# Side-chain changes in a nanobody against a Microviridae nonstructural protein

The target is a nonstructural protein from unclassified Microviridae, or possibly one domain of it.

Target sequence: MKHVVCAVRDSAMGAYMRPFFVPSTGMAVRSFSDEVNRKGEDNAIASHPEDYEIWHVADFDDVSGAFVSPDVGCVRLARAKDLVKEAL

Starting nanobody, numbered sequentially along the chain: QVQLQESGGGLVQAGGSLRLSCAASAANLRFIEMGWYRQAPGKERAAAAAASLDGFTTAADSVKGRFTISRDNAKNTVYLQMNSLKPEDTAVYYCAAWRMFTNSGPYWGQGTQVTVSS

Here is the predicted structure of the unmutated complex.
Amino acid sequence: MKHVVCAVRDSAMGAYMRPFFVPSTGMAVRSFSDEVNRKGEDNAIASHPEDYEIWHVADFDDVSGAFVSPDVGCVRLARAKDLVKEAL
Amino acid sequence: QVQLQESGGGLVQAGGSLRLSCAASAANLRFIEMGWYRQAPGKERAAAAAASLDGFTTAADSVKGRFTISRDNAKNTVYLQMNSLKPEDTAVYYCAAWRMFTNSGPYWGQGTQVTVSS
Repeated sequence: MKHVVCAVRDSAMGAYMRPFFVPSTGMAVRSFSDEVNRKGEDNAIASHPEDYEIWHVADFDDVSGAFVSPDVGCVRLARAKDLVKEAL
Repeated sequence: QVQLQESGGGLVQAGGSLRLSCAASAANLRFIEMGWYRQAPGKERAAAAAASLDGFTTAADSVKGRFTISRDNAKNTVYLQMNSLKPEDTAVYYCAAWRMFTNSGPYWGQGTQVTVSS
């Protein structure tokens, strides 16, 4: 079975945060959008949306044990700043 | 704040079974991994089993074949079915959950005591 691997990129640091398994890239983007707009403490992404992006970095094959890159390399799925919702 | 609420611990005879549950109280948060750690008297806390958001599971060698982890992503809840319990399984069992989108360490439950009598 292949497992989707995503990571948040911190463009201010020029580095990726800890990667994680997720059911799909679509769910990763939806969850990232929810985090960008979540009120509360401990939310650097919501505080500085200009610095964060969500990326598809690999797939993991649990039969072979291999991480396989997407054909074109890592794929930026969304930028946090483009997901900020305005109050109506 | 995120709170993890464990339940299902208790006293059981060797060979018996228990089912632990842990629910996270934070709607609108996703946890990339939820799992169970245990700490026996005089020992360090050690991983017992974990489940990723996409359904991948791991278990410590000492519990493989006896413990089964599952999770309900819609409820932010993880379950540990413990079968064929042994006295050496006696420990405080802690739930742990890791949020998406942070490098911070996990949230921990307060623990639930499991005691297996011979």

All structures and binding outcomes described here come from computation, not experiment.

## 1. S52A + L53F

With S52A + L53F introduced into CDR2, the predicted affinity of the binder rises. A52 lies against target F21, whereas the serine had no stable contact. F53 keeps the leucine's contact with target P23 and exchanges M27 for V22. Elsewhere, binder I32 reaches target R18 and binder R30 leaves target M27. Both new side chains plausibly suit this nonpolar stretch, and the pair is carried forward as the parent sequence.

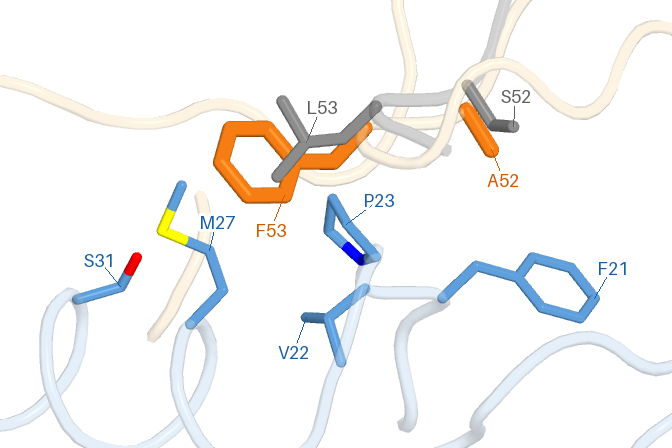
L53F + S52A near target F21, V22, P23 and M27, with old side chains gray, new ones orange and target residues blue. Dashes in these pictures mark polar contacts in a single prediction; only those that persist from model to model count as bonds in the text.

## 2. W98L + S104D

W98L + S104D in CDR3, compared with the parent sequence, produces tighter predicted binding. Leucine rests against target R18 as tryptophan did, while position 104 goes from grazing R18 to hydrogen bonding with it through the binder backbone. That bond, perhaps helped by an acid near the arginine, may outweigh the contacts lost with target F21, D42 and I45. Both changes are kept.

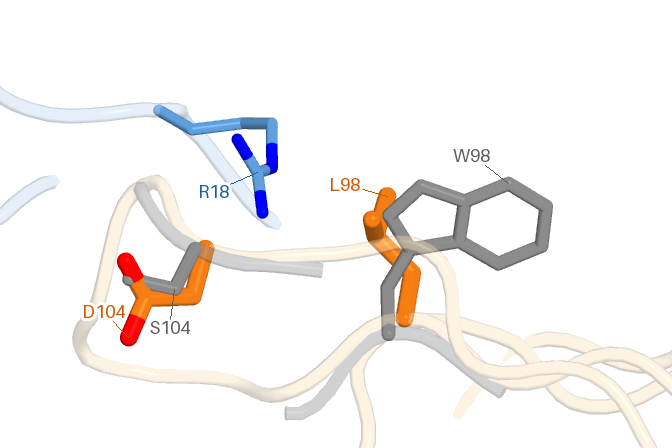
W98L + S104D beside target R18.

## 3. N28Q + T102Q

N28Q + T102Q presumably makes the binder inferior to the parent sequence in modelled binding. Q28 in CDR1 still touches target R38. Q102 in CDR3 retains the backbone hydrogen bond to target R18 and adds bonds to E35 and N43. These contacts do not explain the decline, and the pair is discarded.

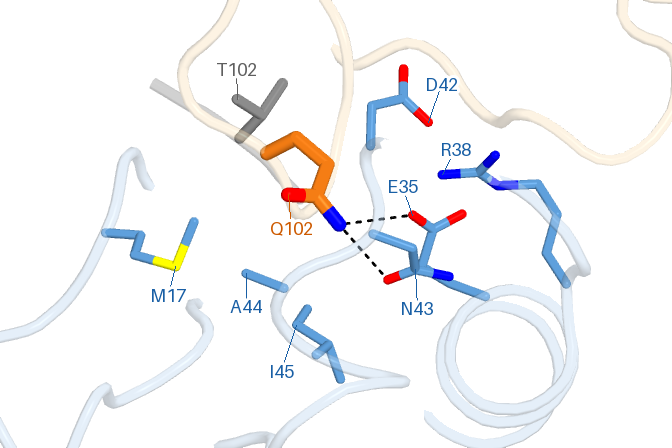
T102Q among target E35, R38, D42 and N43.

## 4. L98G

Consider L98G. Relative to the parent sequence, predicted affinity is greatly lowered. Glycine has no side chain to replace the leucine's packing against target R18, and it may also loosen CDR3. As the only change here, it shows the importance of position 98, where leucine stays.

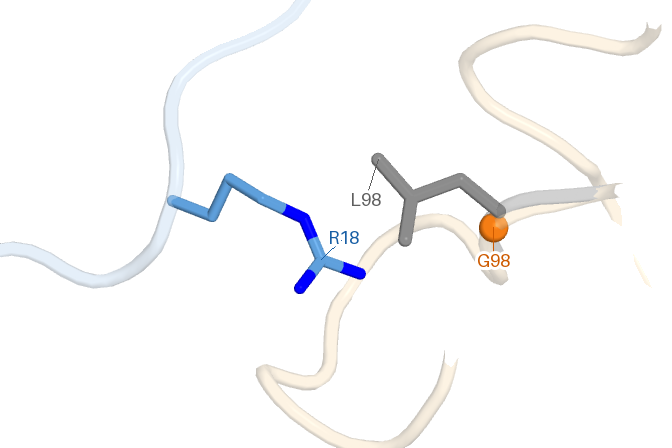
L98G next to target R18.

## 5. F56S + R99W

The predicted consequence of F56S + R99W is severely weakened binding. In the parent sequence, F56 of CDR2 lies against target H3, and R99 of CDR3 forms a salt bridge with target E35, close to the like-charged R38. The variant cannot be placed reliably on the target, so either the lost ring or the bulky, uncharged tryptophan could be responsible. Neither change is kept.

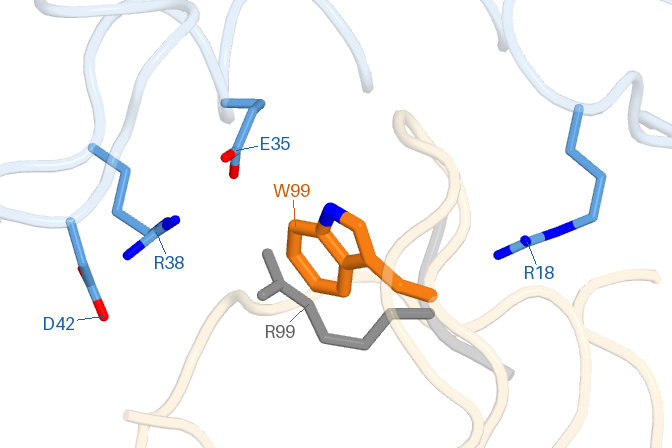
R99W near target R18, E35, R38 and D42.

## 6. F53W + L98K

With F53W + L98K introduced, predicted affinity falls steeply, and the pair is rejected. The model finds no dependable binding arrangement. Tryptophan may be too large where binder F53 met target V22 and P23, and lysine may be repelled by target R18, which the leucine touched. Both explanations remain conjecture.

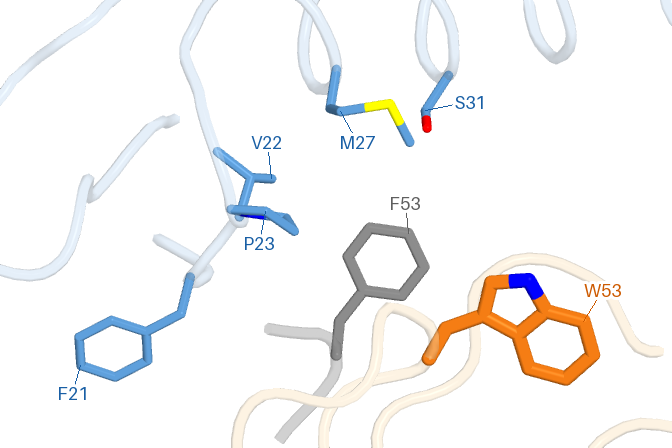
F53W near target F21, V22 and P23.

## 7. L29I + D54F

L29I + D54F produces much looser predicted binding than the parent sequence. I29 in CDR1 loses the leucine's contact with target R38. F54 in CDR2 still covers target F21, V22 and P23 but cannot make the aspartate's hydrogen bond to H3. The binder shifts: its F31 meets target S31, its I32 leaves target F20, and its F53 leaves target V22 and P23. The lost polar anchor may contribute to this movement, and both changes are dropped.

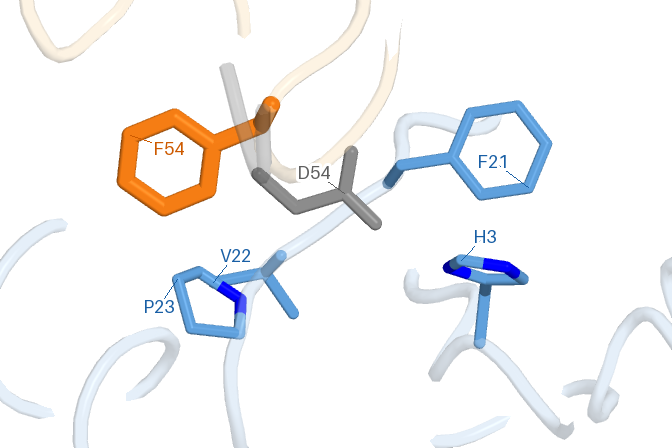
D54F beside target H3, F21, V22 and P23.

## 8. L29V + R30S

In modelled binding, L29V + R30S leaves the binder inferior to the parent sequence. Valine preserves the contact with target R38, but serine gives up the salt bridge between binder R30 and target D34 and only brushes target S31. Binder F56 also loses target H3. The missing charge pair is a plausible cause, though it is not tested alone. The parent sequence stands.

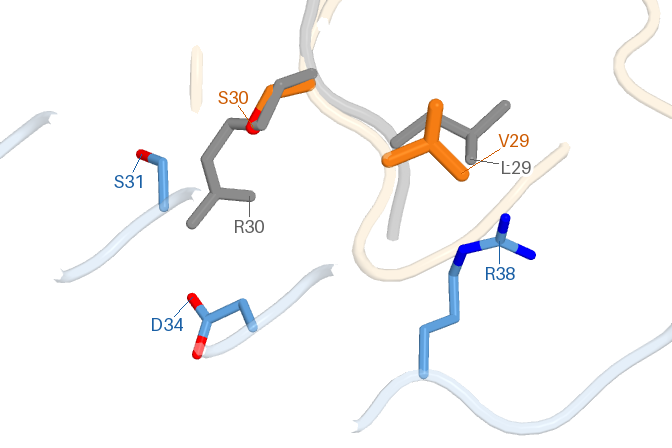
R30S + L29V near target S31, D34 and R38.

## 9. N28D + R99K

Consider N28D + R99K, which raises predicted affinity above that of the parent sequence. D28 only skims target R38, against which the asparagine packed, although its charge is complementary. K99 gives up the salt bridge to target E35 and lightly touches R18, while binder A52 regains target F21. A better charge balance around target R38 is conceivable, but the contacts offer no clear explanation. Both changes enter the parent sequence.

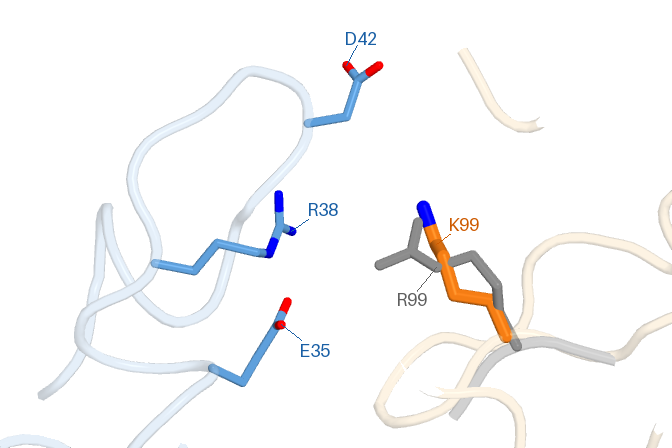
R99K near target E35, R38 and D42.

## 10. G105P

The predicted consequence of G105P is strengthened binding, and the change is adopted. Neither glycine nor proline makes a lasting target contact from this CDR3 position. Proline restricts the backbone, so it may help hold the preceding residues in the shape that engages target R18.

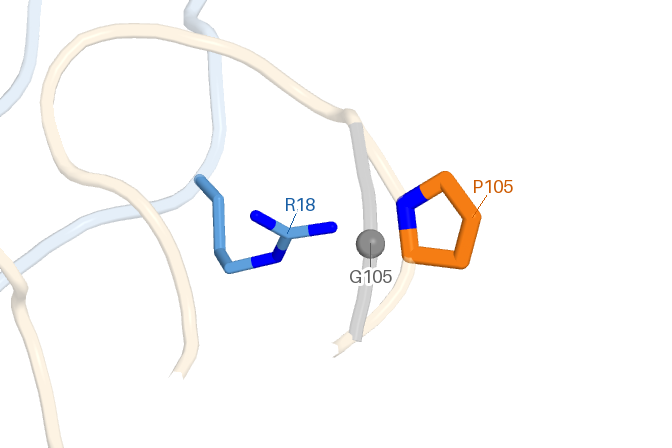
G105P in the vicinity of target R18.

## 11. D54E + F56I

With D54E + F56I introduced, predicted affinity drops sharply. E54 loses the hydrogen bond to target H3 and keeps only a marginal contact with P23. I56 makes none of the contacts that the phenylalanine now has with target H3, F21, F60 and D62. Binder K99 gains a backbone bond to target R18, but contacts from binder D28, L29 and A52 disappear. Conserving charge and hydrophobicity seems insufficient when shape changes, and the pair is set aside.

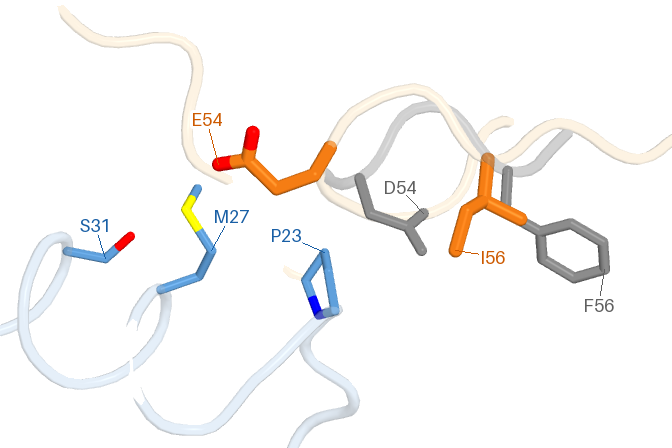
D54E + F56I with target P23, M27 and S31, the old binder superposed on the new pose.

## 12. D28M + F53L

D28M + F53L, compared with the parent sequence, gives looser predicted binding. Methionine removes the negative charge beside target R38 and scarcely reaches that residue. L53 returns to target P23 and M27, giving up V22. Binder K99 and M100 gain contacts with target R18 and S31, respectively, while binder N103 loses its backbone bond to target R18. The result is consistent with a preference for D28, F53 or both, and both are retained.

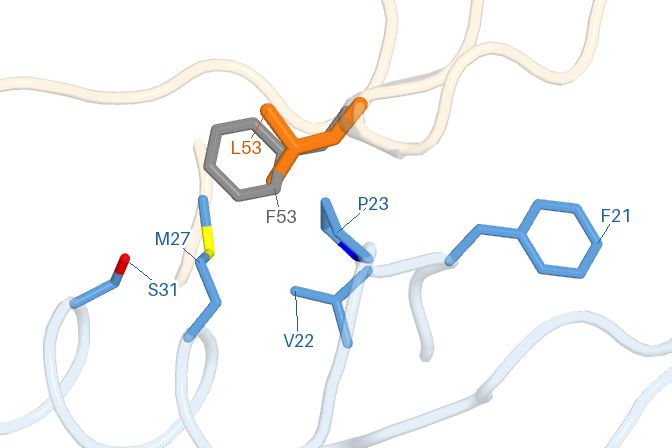
F53L near target V22, P23 and M27.

## 13. N103S

N103S in CDR3 is expected to make the binder inferior to the parent sequence in affinity. Serine preserves the hydrogen bonding with target R18 but no longer reaches M17. That packing probably accounts for the advantage of asparagine, which remains in place.

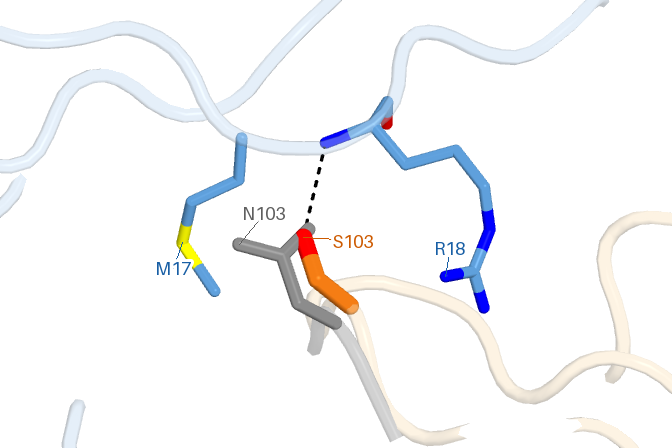
N103S beside target M17 and R18.

## 14. L98I + D104T

Consider L98I + D104T. Predicted affinity falls far below that of the parent sequence, although I98 still touches target R18 and T104 keeps the backbone bond to it. Binder L29 and I32 lose target R38 and F20, respectively, while binder F31 gains target S31 and D34 and binder K99 bonds to target R18. The lost negative charge or the new β-branched side chains may disturb the fit, but the local contacts do not account for so large a drop. Neither change is retained.

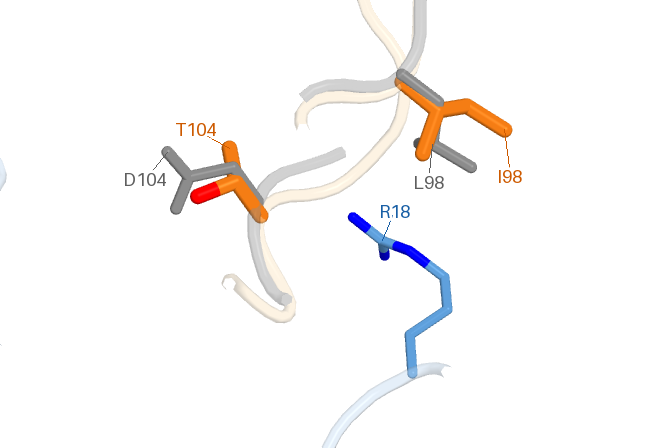
D104T + L98I around target R18.

## 15. L98D + F101M

The predicted consequence of L98D + F101M is greatly weakened binding, with no trustworthy model of the complex. In the parent sequence, F101 of CDR3 sits among target V8, F20, S31, F32 and E35, a site that flexible methionine may fill poorly. Aspartate could attract target R18 but lacks the leucine's nonpolar surface. The effects cannot be separated, and both changes are discarded.

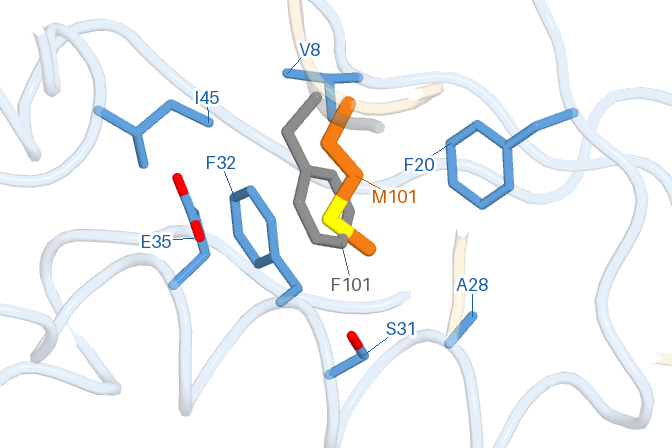
F101M among target V8, F20, S31, F32 and E35.

## 16. D54N + L98Y

With D54N + L98Y introduced, predicted affinity declines. N54 keeps the hydrogen bond to target H3 and the packing on F21, V22 and P23, and Y98 still lies against target R18. The unchanged contacts leave it open whether the lost charge or the added bulk matters. The parent sequence is kept.

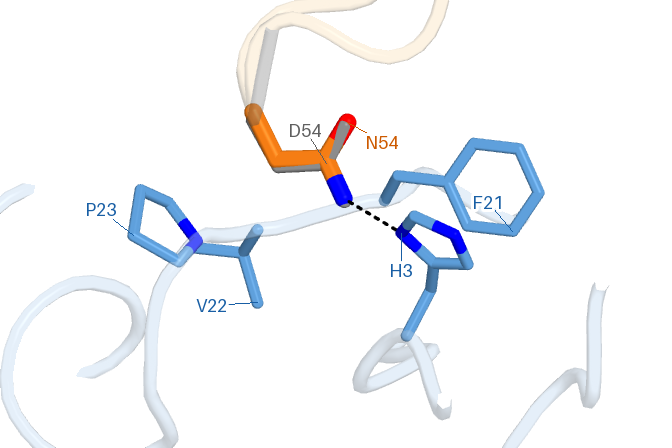
D54N beside target H3, F21, V22 and P23.

## 17. M100L + N103W

M100L + N103W in CDR3 produces far looser predicted binding than the parent sequence, and the binder's position becomes uncertain. Leucine replaces the methionine that lay on target F20, and tryptophan replaces the asparagine that fitted against target M17 and R18. Crowding by the large ring is one possible cause. The pair is not adopted.

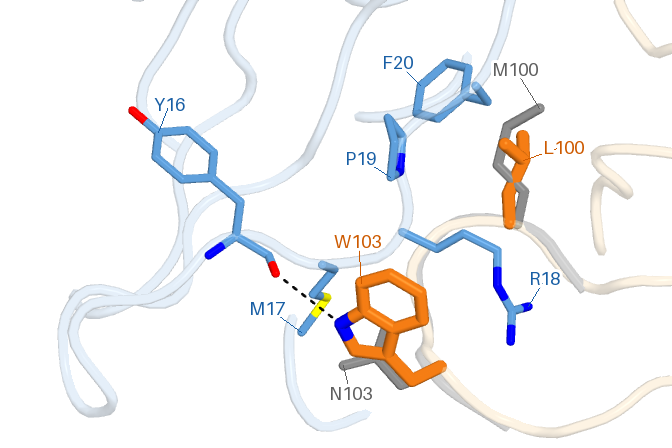
N103W + M100L along target M17, R18, P19 and F20.

## The resulting design and the target's preferences

The best design is the variant from section 10, which carries N28D + S52A + L53F + W98L + R99K + S104D + G105P. It has a confidently modelled interface and is predicted to bind far better than the starting nanobody.

Final sequence: QVQLQESGGGLVQAGGSLRLSCAASAADLRFIEMGWYRQAPGKERAAAAAAAFDGFTTAADSVKGRFTISRDNAKNTVYLQMNSLKPEDTAVYYCAALKMFTNDPPYWGQGTQVTVSS

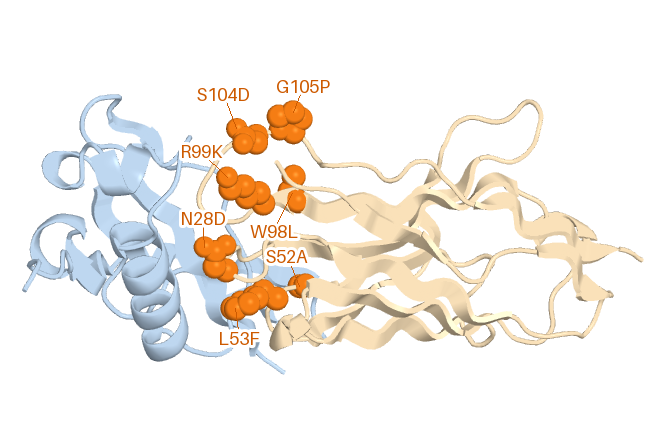
The final complex, with the target pale blue, the binder pale orange and side chains that differ from the start as orange spheres.

The predictions favor a binder that covers the target's M17–P23 segment with both CDR3 and CDR2. In CDR3, the aromatic F101 occupies the site around target V8, F20 and F32, with binder M100 alongside. Target R18 is met by the nonpolar L98 of the binder and by hydrogen bonds from its T102, N103 and D104. Single changes support leucine over glycine at 98, asparagine over serine at 103, and proline over glycine at 105.

The remaining preferences rest on paired changes and are less certain. In CDR2, they point to a small residue at 52, phenylalanines at 53 and 56, and a short acid at 54 that bonds to target H3. In CDR1, they favor D28 and L29 against target R38, and a basic residue at 30 opposite target D34. Binder K99 is carried along despite remaining near the like-charged target R38.

The predictions argue against glycine at binder position 98 and, more tentatively, against charged or β-branched residues there, tryptophan at 53, 99 or 103, longer side chains at 54, and loss of the rings at 56 or 101. Additional hydrogen bonds do not by themselves ensure better predicted binding.